An arginine projects from a loop at the binding site on the target, an AA1-like domain-containing protein from Botryosphaeriaceae. The binder was a nanobody of 115 residues. All structures were predicted and all outcomes were computed from them, with nothing measured.

Target sequence: MYLPTVLAGFFALSAVAMPLSSLEPRDLKCARPGDCNRLLDFTISTPRGNDGQIKVDFTIWDDNKATNATTTCSASWKAGTDGWPQQYTTCDDDEFEWSFSKFNSATEWHMEAAHGYLDSPNFYVRSFFNGTAVDADFKCETDATGTRECSLKPDRVINLRWYASIA

Starting nanobody sequence: EVQLVESGGGLVQTGDSLRLSCAASGSIDGIDYMAWFRQAPGKQRELVARVLSDDTAQYADFAKVRFTISRDTAKQTVYLQMSSLRPEDTAVYYCAVRQGFNYYWGQGTQVTVSS

Computed backbone of the complex, before any changes:
């Protein structure tokens, strides 16, 4: 069953509207299309104690000129366990895959991502990206049930830099 | 079409250096970048490094420290300087160019690093 990508149109507009003032010199390593995959609208919720599921939702954008693709990705696992994706798992677009190669907390982790695409009409490439998120990237709120919701600060993206390709 | 000729491969010992060369000829206008790939037995072919038309060099992480890509624009030749070679660098090394919508590949040159 094909799930509709209802948020894809809304997401694409959000990605294009990023203000320049939030792109400090430290983001220069993503200067060219395809140098990075970008995580947008990353949200993670953590239940009080270990009572429930940790849930993560985000969008990956590969601005490579050959593809310029976006997809949504998600996971959930039982709180208090090491149940996060530790091996590549697919996004809604199965040409995108990701994992947490390290998961210290909701706001401190390292992600691996992979994206397969046609670099030219008859040349398929699989490129690999990774990056780190830290507490300073997020804003967090706790609701009345004790559920902690963390999302990226306004106009913040997490960059996953290119480091390898196979073809 | 572009023809590519690699040279400089061979058998070396751990810790040695080698310089690979790749000369491009034919219809060479409009080359987007030139690159080195390598393929070890039983493994997928992987990008080592590429140099863009503005001479920007990009490296896979395994190659960043020990390998240097460069080109001589007048000769349309790309080089891969490999230093501190290790047995895991043993592979066939391929030169490639992207020109518009096409990729062109050389025949490959064998590099073998013995312990």
């Amino acid at each position: 069953m094909y799930l509709p990508t209802v948020l894809a149109g809304f997401f694409a507009l959000s990605a294009v509207a990023m203000p320049l003032s939030s792109l400090e010199p430290r983001d220069l390593k993503c200067a060219r299309p395809g140098d990075c995959n970008r995580l947008l609208d990353f949200t993670i919720s953590t239940p009080r104690g270990n009572d429930g599921q940790i849930k993560v939702d985000f969008t990956i954008w590969d601005d490579n000129k050959a593809t310029n693709a976006t997809t949504t990705c998600s996971a959930s696992w039982k709180a208090g366990t090491d149940g996060w994706p530790q091996q590549y798992t697919t996004c809604d677009d199965d040409e995108f895959e990701w994992s947490f190669s390290k998961f210290n907390s909701a706001t401190e982790w390292h992600m691996e991502a992979a994206h397969g695409y046609l670099d030219s009409p008859n040349f398929y490439v699989r490129s690999f990206f990774n990056g780190t998120a830290v507490d300073a990237d997020f804003k967090c709120e706790t609701d009345a049930t004790g559920t902690r919701e963390c999302s990226l600060k306004p106009d913040r993206v997490i960059n996953l830099r290119w480091y390898a390709s196979i073809a | 079409e572009v023809q590519l000729v690699e040279s400089g491969g061979g058998l070396v010992q751990t810790g040695d250096s080698l310089r690979l060369s790749c000369a491009a000829s034919g219809s060479i206008d409009g080359i987007d970048y030139m690159a080195w790939f390598r393929q070890a037995p039983g493994k997928q072919r992987e990008l080592v490094a590429r140099v863009l038309s503005d001479d920007t060099a990009q490296y896979a992480d395994f190659a960043k420290v020990r390998f240097t890509i460069s080109r001589d624009t007048a000769k349309q030749t790309v080089y891969l300087q490999m230093s501190s070679l290790r047995p895991e660098d043993t592979a066939v090394y391929y030169c490639a160019v992207r020109q518009g919508f096409n990729y062109y590949w050389g025949q490959g040159t064998q590099v073998t690093v013995s312990s």

Residues are numbered sequentially along each chain, not by an antibody scheme. In the starting model, the binder's CDR2 met that arginine, target Arg32, while its CDR3 lay against the target stretch from Asp119 to Phe123. Binder framework residues Arg45, Leu47 and Asp61 paired backbone to backbone with target Ala167, Ser165 and Tyr163, respectively. This design was the initial running best.

The first candidate changed Asp54 to Tyr and Gln58 to Val in CDR2, and the modelled interaction became much weaker. Binder Asp54 had formed a salt bridge with target Arg32, and binder Gln58 a hydrogen bond with target Asp35. Tyrosine lacks the charge and valine the polar group for those bonds, but the complex could not be placed reliably, and neither change could be blamed alone.

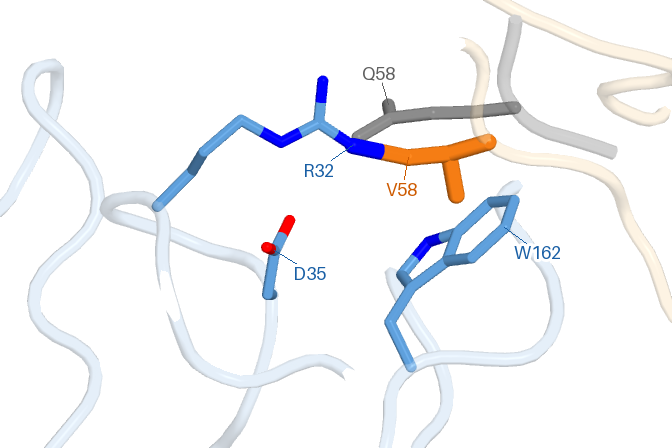
Binder Gln58 to Val, with the old side chain gray, the new one orange, and target Arg32, Asp35 and Trp162 blue. Dashes in these pictures mark polar contacts in a single prediction; a bond that most other predictions lack is treated as absent in the text.

Asp54 to Tyr and Thr56 to Val in CDR2, together with Tyr103 to Asp in CDR3, gave a candidate far less likely to bind, by the model. Besides the salt bridge, these changes removed the hydroxyl through which binder Thr56 bonded to target Arg32. Binder Tyr103 had hydrogen-bonded to target Asp119 and rested against target Phe123, so an aspartate there may have set like charges together. No dependable binding geometry emerged to check this.

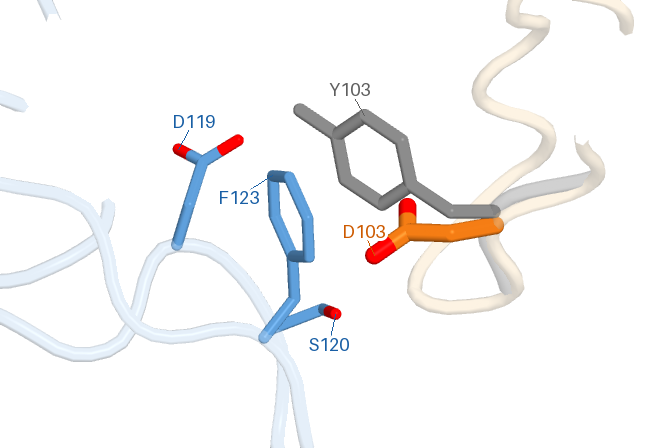
Binder Tyr103 to Asp, overlaid on the earlier pose, with target Asp119, Ser120 and Phe123.

Changing Asp54 to Glu alone was predicted to be harmful. The glutamate kept the negative charge but held no lasting contact with the target. Hydrogen bonds also disappeared from binder Thr56 to target Arg32, from binder Tyr33 to target Asp119, and from binder Arg98 to the backbone of that aspartate. Charge was apparently not enough, and the extra methylene may have spoiled the fit.

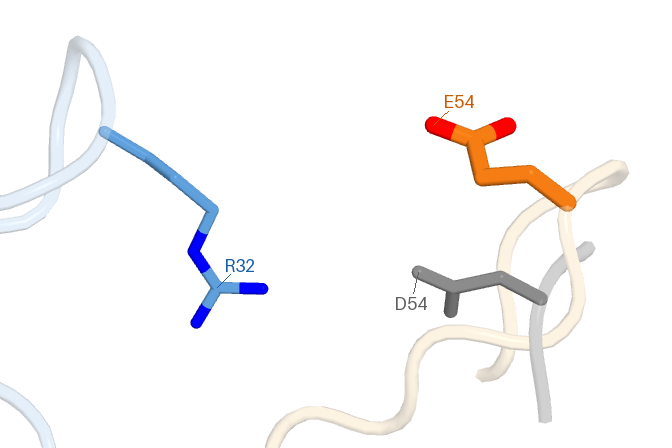
Binder Asp54 to Glu, with target Arg32.

The next candidate combined Tyr33 to Ile in CDR1 with Phe101 to Leu and Asn102 to Trp in CDR3, and it was predicted to bind more tightly. Binder Asn102 had made no stable contact, whereas the tryptophan lay against target Pro121 and Asn122. Binder position 101 exchanged packing against that proline for a backbone hydrogen bond to target Ser120. Target Asp119 lost its bond to binder Tyr33 and its backbone bond to binder Arg98. Aromatic rings stack well on proline, which could explain the gain, although no change was isolated. All three were carried forward.

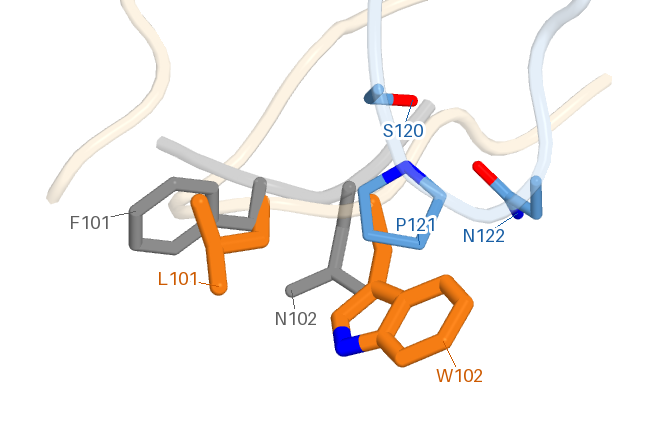
Binder Phe101 to Leu and Asn102 to Trp, with target Ser120, Pro121 and Asn122.

On this new running best, Gln58 to Ser in CDR2 was far inferior by the score. The hydrogen bond to target Asp35 was lost, and the serine only grazed target Trp162. Serine was probably too short to reach the aspartate, though that need not account for the whole decline.

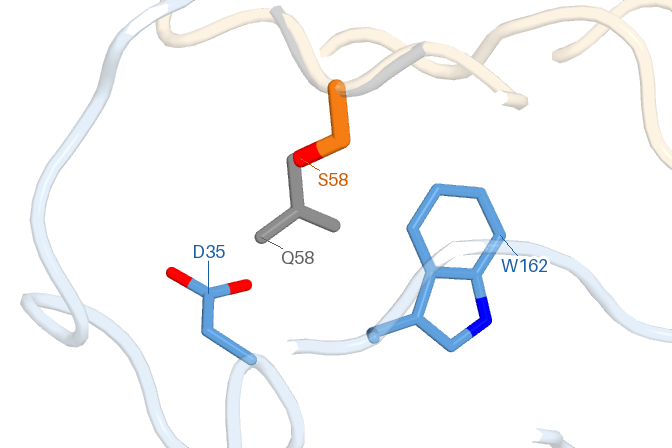
Binder Gln58 to Ser, with the old binder overlaid on the new pose beside target Asp35 and Trp162.

With Tyr103 to Arg in CDR3, the modelled interaction got weaker. The tyrosine had touched target Asp119, Ser120, Asn122 and Phe123, but the arginine kept only Phe123 and formed no salt bridge. Binder Leu101 and Trp102 lost their contacts too, suggesting that the flexible, charged side chain unsettled the surrounding loop.

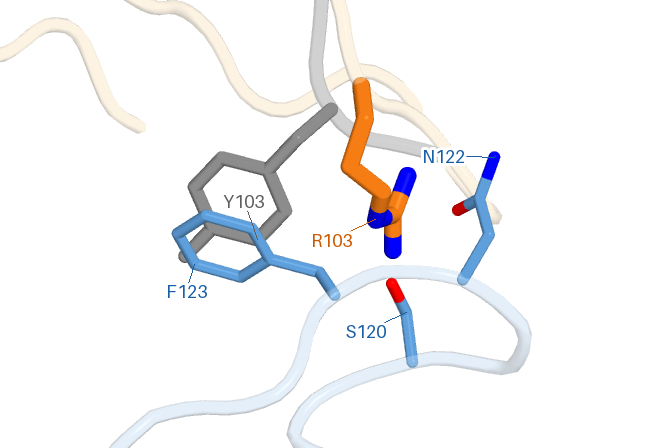
Binder Tyr103 to Arg, with the old binder overlaid on the new pose beside target Ser120, Asn122 and Phe123.

Pairing Gln58 to Ser with Leu101 to Gly produced a candidate superior by the score. Binder Ser58 merely brushed target Arg32, while binder Gly101 kept the backbone hydrogen bond to target Ser120, which requires no side chain. Since the serine alone had fared badly, the glycine made the difference in this setting, and the bond to target Asp35 was dispensable. Glycine may have let CDR3 relax, but the contacts did not explain the gain. Both changes entered the running best.

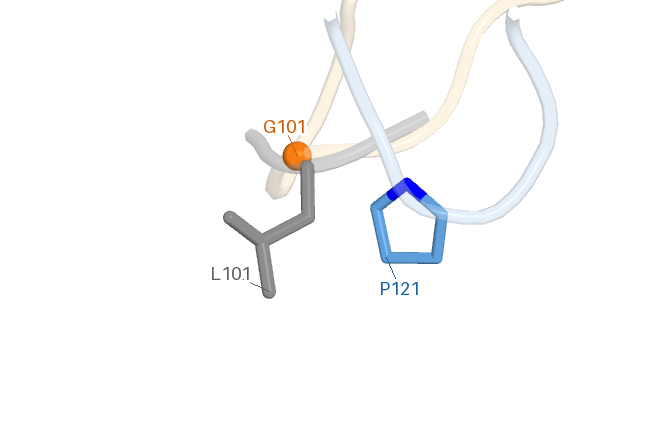
Binder Leu101 to Gly, with target Pro121.

A candidate carrying Ala57 to Leu in CDR2, with Gly101 to Leu and Tyr103 to Arg in CDR3, was predicted to bind much more weakly. Binder Arg103 formed a salt bridge with target Asp119, and binder Leu101 leaned on target Pro121, which binder Trp102 no longer covered. The faint contact at binder position 57 moved from target Arg32 to Leu28, and binder Phe67 and Thr68 gained hydrogen bonds to target Arg26. The binder may have shifted into a poorer fit despite these new bonds.

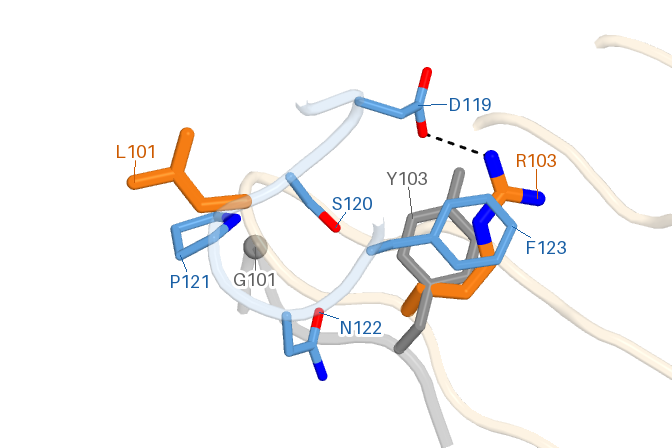
Binder Tyr103 to Arg and Gly101 to Leu, with target Asp119 through Phe123.

Tyr103 to Gln left the nanobody far less likely to bind, by the model. Glutamine can form hydrogen bonds but has no ring to lay against target Asp119, Ser120 and Phe123 as the tyrosine had. The predicted placement was too uncertain to show whether this was the cause.

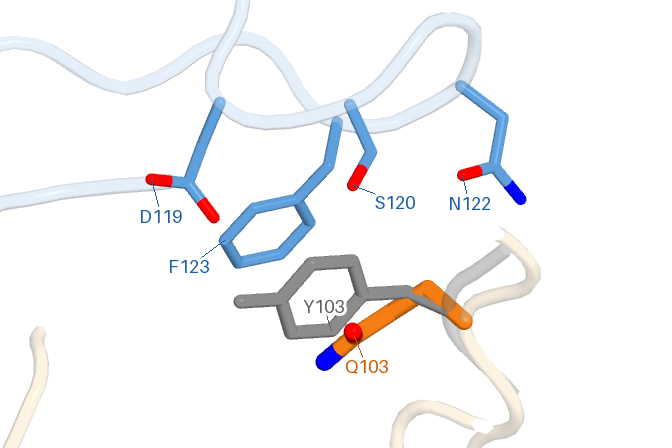
Binder Tyr103 to Gln, overlaid on the earlier pose, with target Asp119, Ser120, Asn122 and Phe123.

Leu52 to Phe in CDR2 made the modelled interaction stronger. The leucine had no persistent partner, whereas the phenylalanine settled against target Arg32. Binder Thr56 also gained a hydrogen bond to that arginine, while binder Phe37 lost contact with target Ala167. An aromatic face suits the flat, positively charged end of arginine, so a cation–π interaction plausibly contributed. This candidate became the running best.

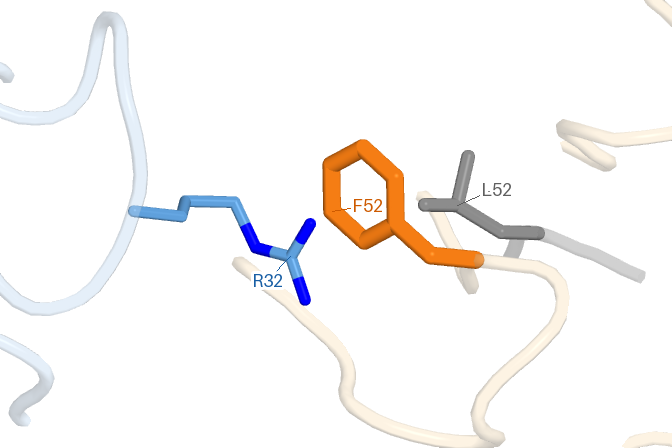
Binder Leu52 to Phe, with target Arg32.

The change of Tyr103 to Gly was predicted to be harmless, scoring about level with the running best. All the tyrosine's contacts vanished, and binder Phe37 parted from target Phe123. However, binder Trp102 left target Pro121 and Asn122 to lie against Asp119 and Phe123, adding a backbone hydrogen bond to the aspartate. The tryptophan seemingly filled the space that glycine left open. The change was not retained.

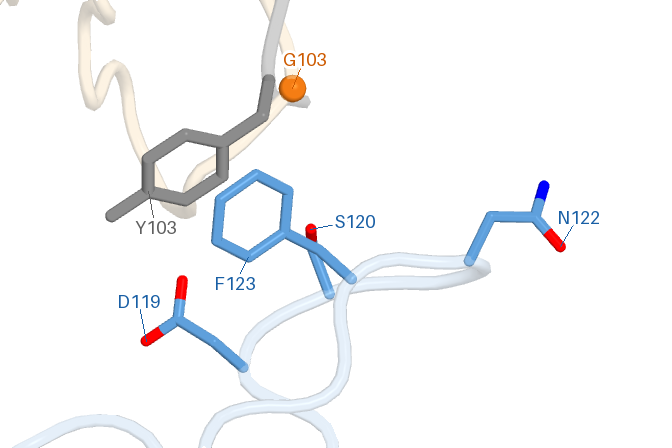
Binder Tyr103 to Gly, with target Asp119, Ser120, Asn122 and Phe123.

Asp54 to Gln in CDR2, combined with Arg98 to Leu and Gly101 to Ser in CDR3, was predicted to be very harmful. Neutral side chains could not maintain the salt bridges from binder Asp54 to target Arg32 and from binder Arg98 to target Asp119, while the glycine had only skimmed target Ser120 and Pro121. Lost charge pairing was a plausible cause, but the model found no trustworthy arrangement of the complex.

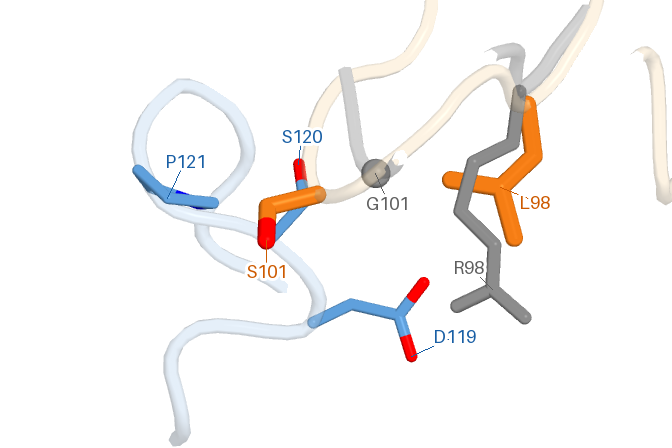
Binder Gly101 to Ser and Arg98 to Leu, overlaid on the earlier pose, with target Asp119, Ser120 and Pro121.

Another candidate changed Phe52 to Tyr, Ser58 to Gly and Tyr103 to Phe, and it was inferior by the score. The two CDR2 positions kept their contacts, and binder Arg50 gained a salt bridge with target Asp35. Binder Phe103 still met target Asn122 and Phe123, but lost the hydrogen bond to Asp119 and the packing against Asp119 and Ser120. The missing hydroxyl may have mattered, although it was not tested separately.

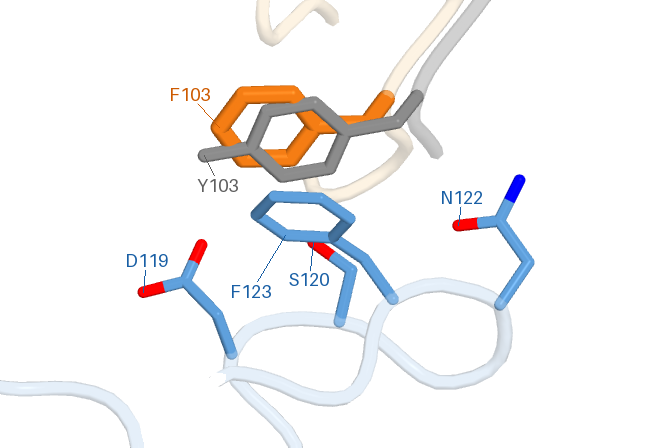
Binder Tyr103 to Phe, with target Asp119, Ser120, Asn122 and Phe123.

With Asp54 to Tyr and Gly101 to Trp, the nanobody was predicted to bind far more weakly. Binder Tyr54 lay against target Arg32 and hydrogen-bonded to it, and binder Trp101 reached target Pro121. The added packing apparently could not offset the loss of the salt bridge, of glycine's flexibility, or of both.

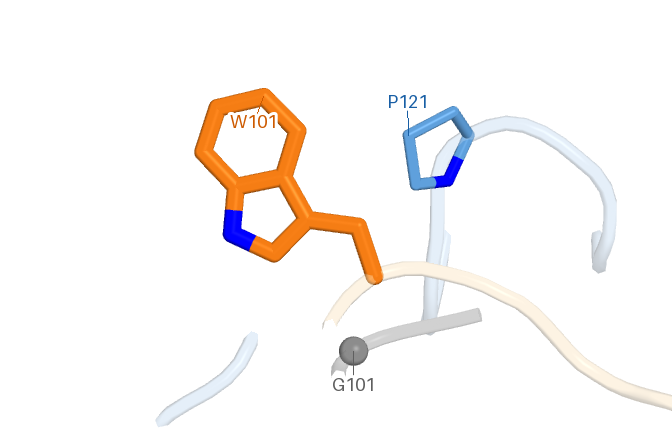
Binder Gly101 to Trp, with target Pro121.

Arg98 to Pro in CDR3 weakened the modelled interaction. The salt bridge with target Asp119 disappeared without replacement, and binder Trp102 came away from target Pro121. Proline is uncharged and restricts the backbone, so it may also have reshaped the loop.

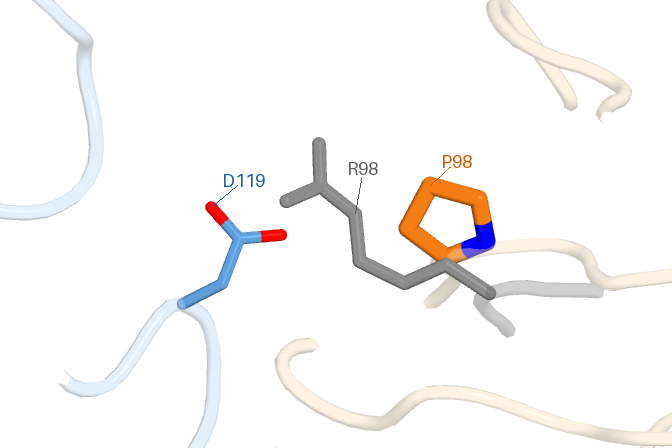
Binder Arg98 to Pro, with target Asp119.

The best design overall was the candidate that introduced Phe52. Relative to the start it carried Tyr33 to Ile, Leu52 to Phe, Gln58 to Ser, Phe101 to Gly and Asn102 to Trp. It was far superior to the start by the score, and its interface was predicted with confidence.

Final nanobody sequence: EVQLVESGGGLVQTGDSLRLSCAASGSIDGIDIMAWFRQAPGKQRELVARVFSDDTASYADFAKVRFTISRDTAKQTVYLQMSSLRPEDTAVYYCAVRQGGWYYWGQGTQVTVSS

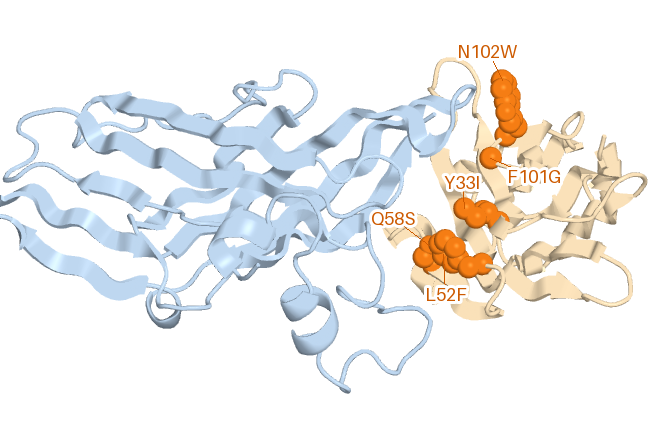
The whole final complex, with the target pale blue, the binder pale orange, and side chains that differ from the start as orange spheres.

Around target Arg32, the predictions favored an aromatic ring at binder position 52, a short acid at 54 and a hydrogen-bonding threonine at 56. Every candidate that replaced binder Asp54 fell behind, even with glutamate. Along target Asp119 to Phe123, they favored binder Arg98 for charge pairing, a flexible glycine at 101 alongside Ser58, and aromatic side chains at 102 and 103. Tyrosine at 103 supplied both a ring and a hydroxyl, and glycine was tolerated there, apparently because binder Trp102 could stand in.

The framework contacts were retained but never tested: binder Phe37 and Trp105 lay against target Phe123, and binder Gln44, Arg45, Leu47 and Asp61 ran along the target's C-terminal segment. The predictions argued against removing either CDR salt bridge, returning bulk to binder position 101, or placing charged or amide side chains at 103.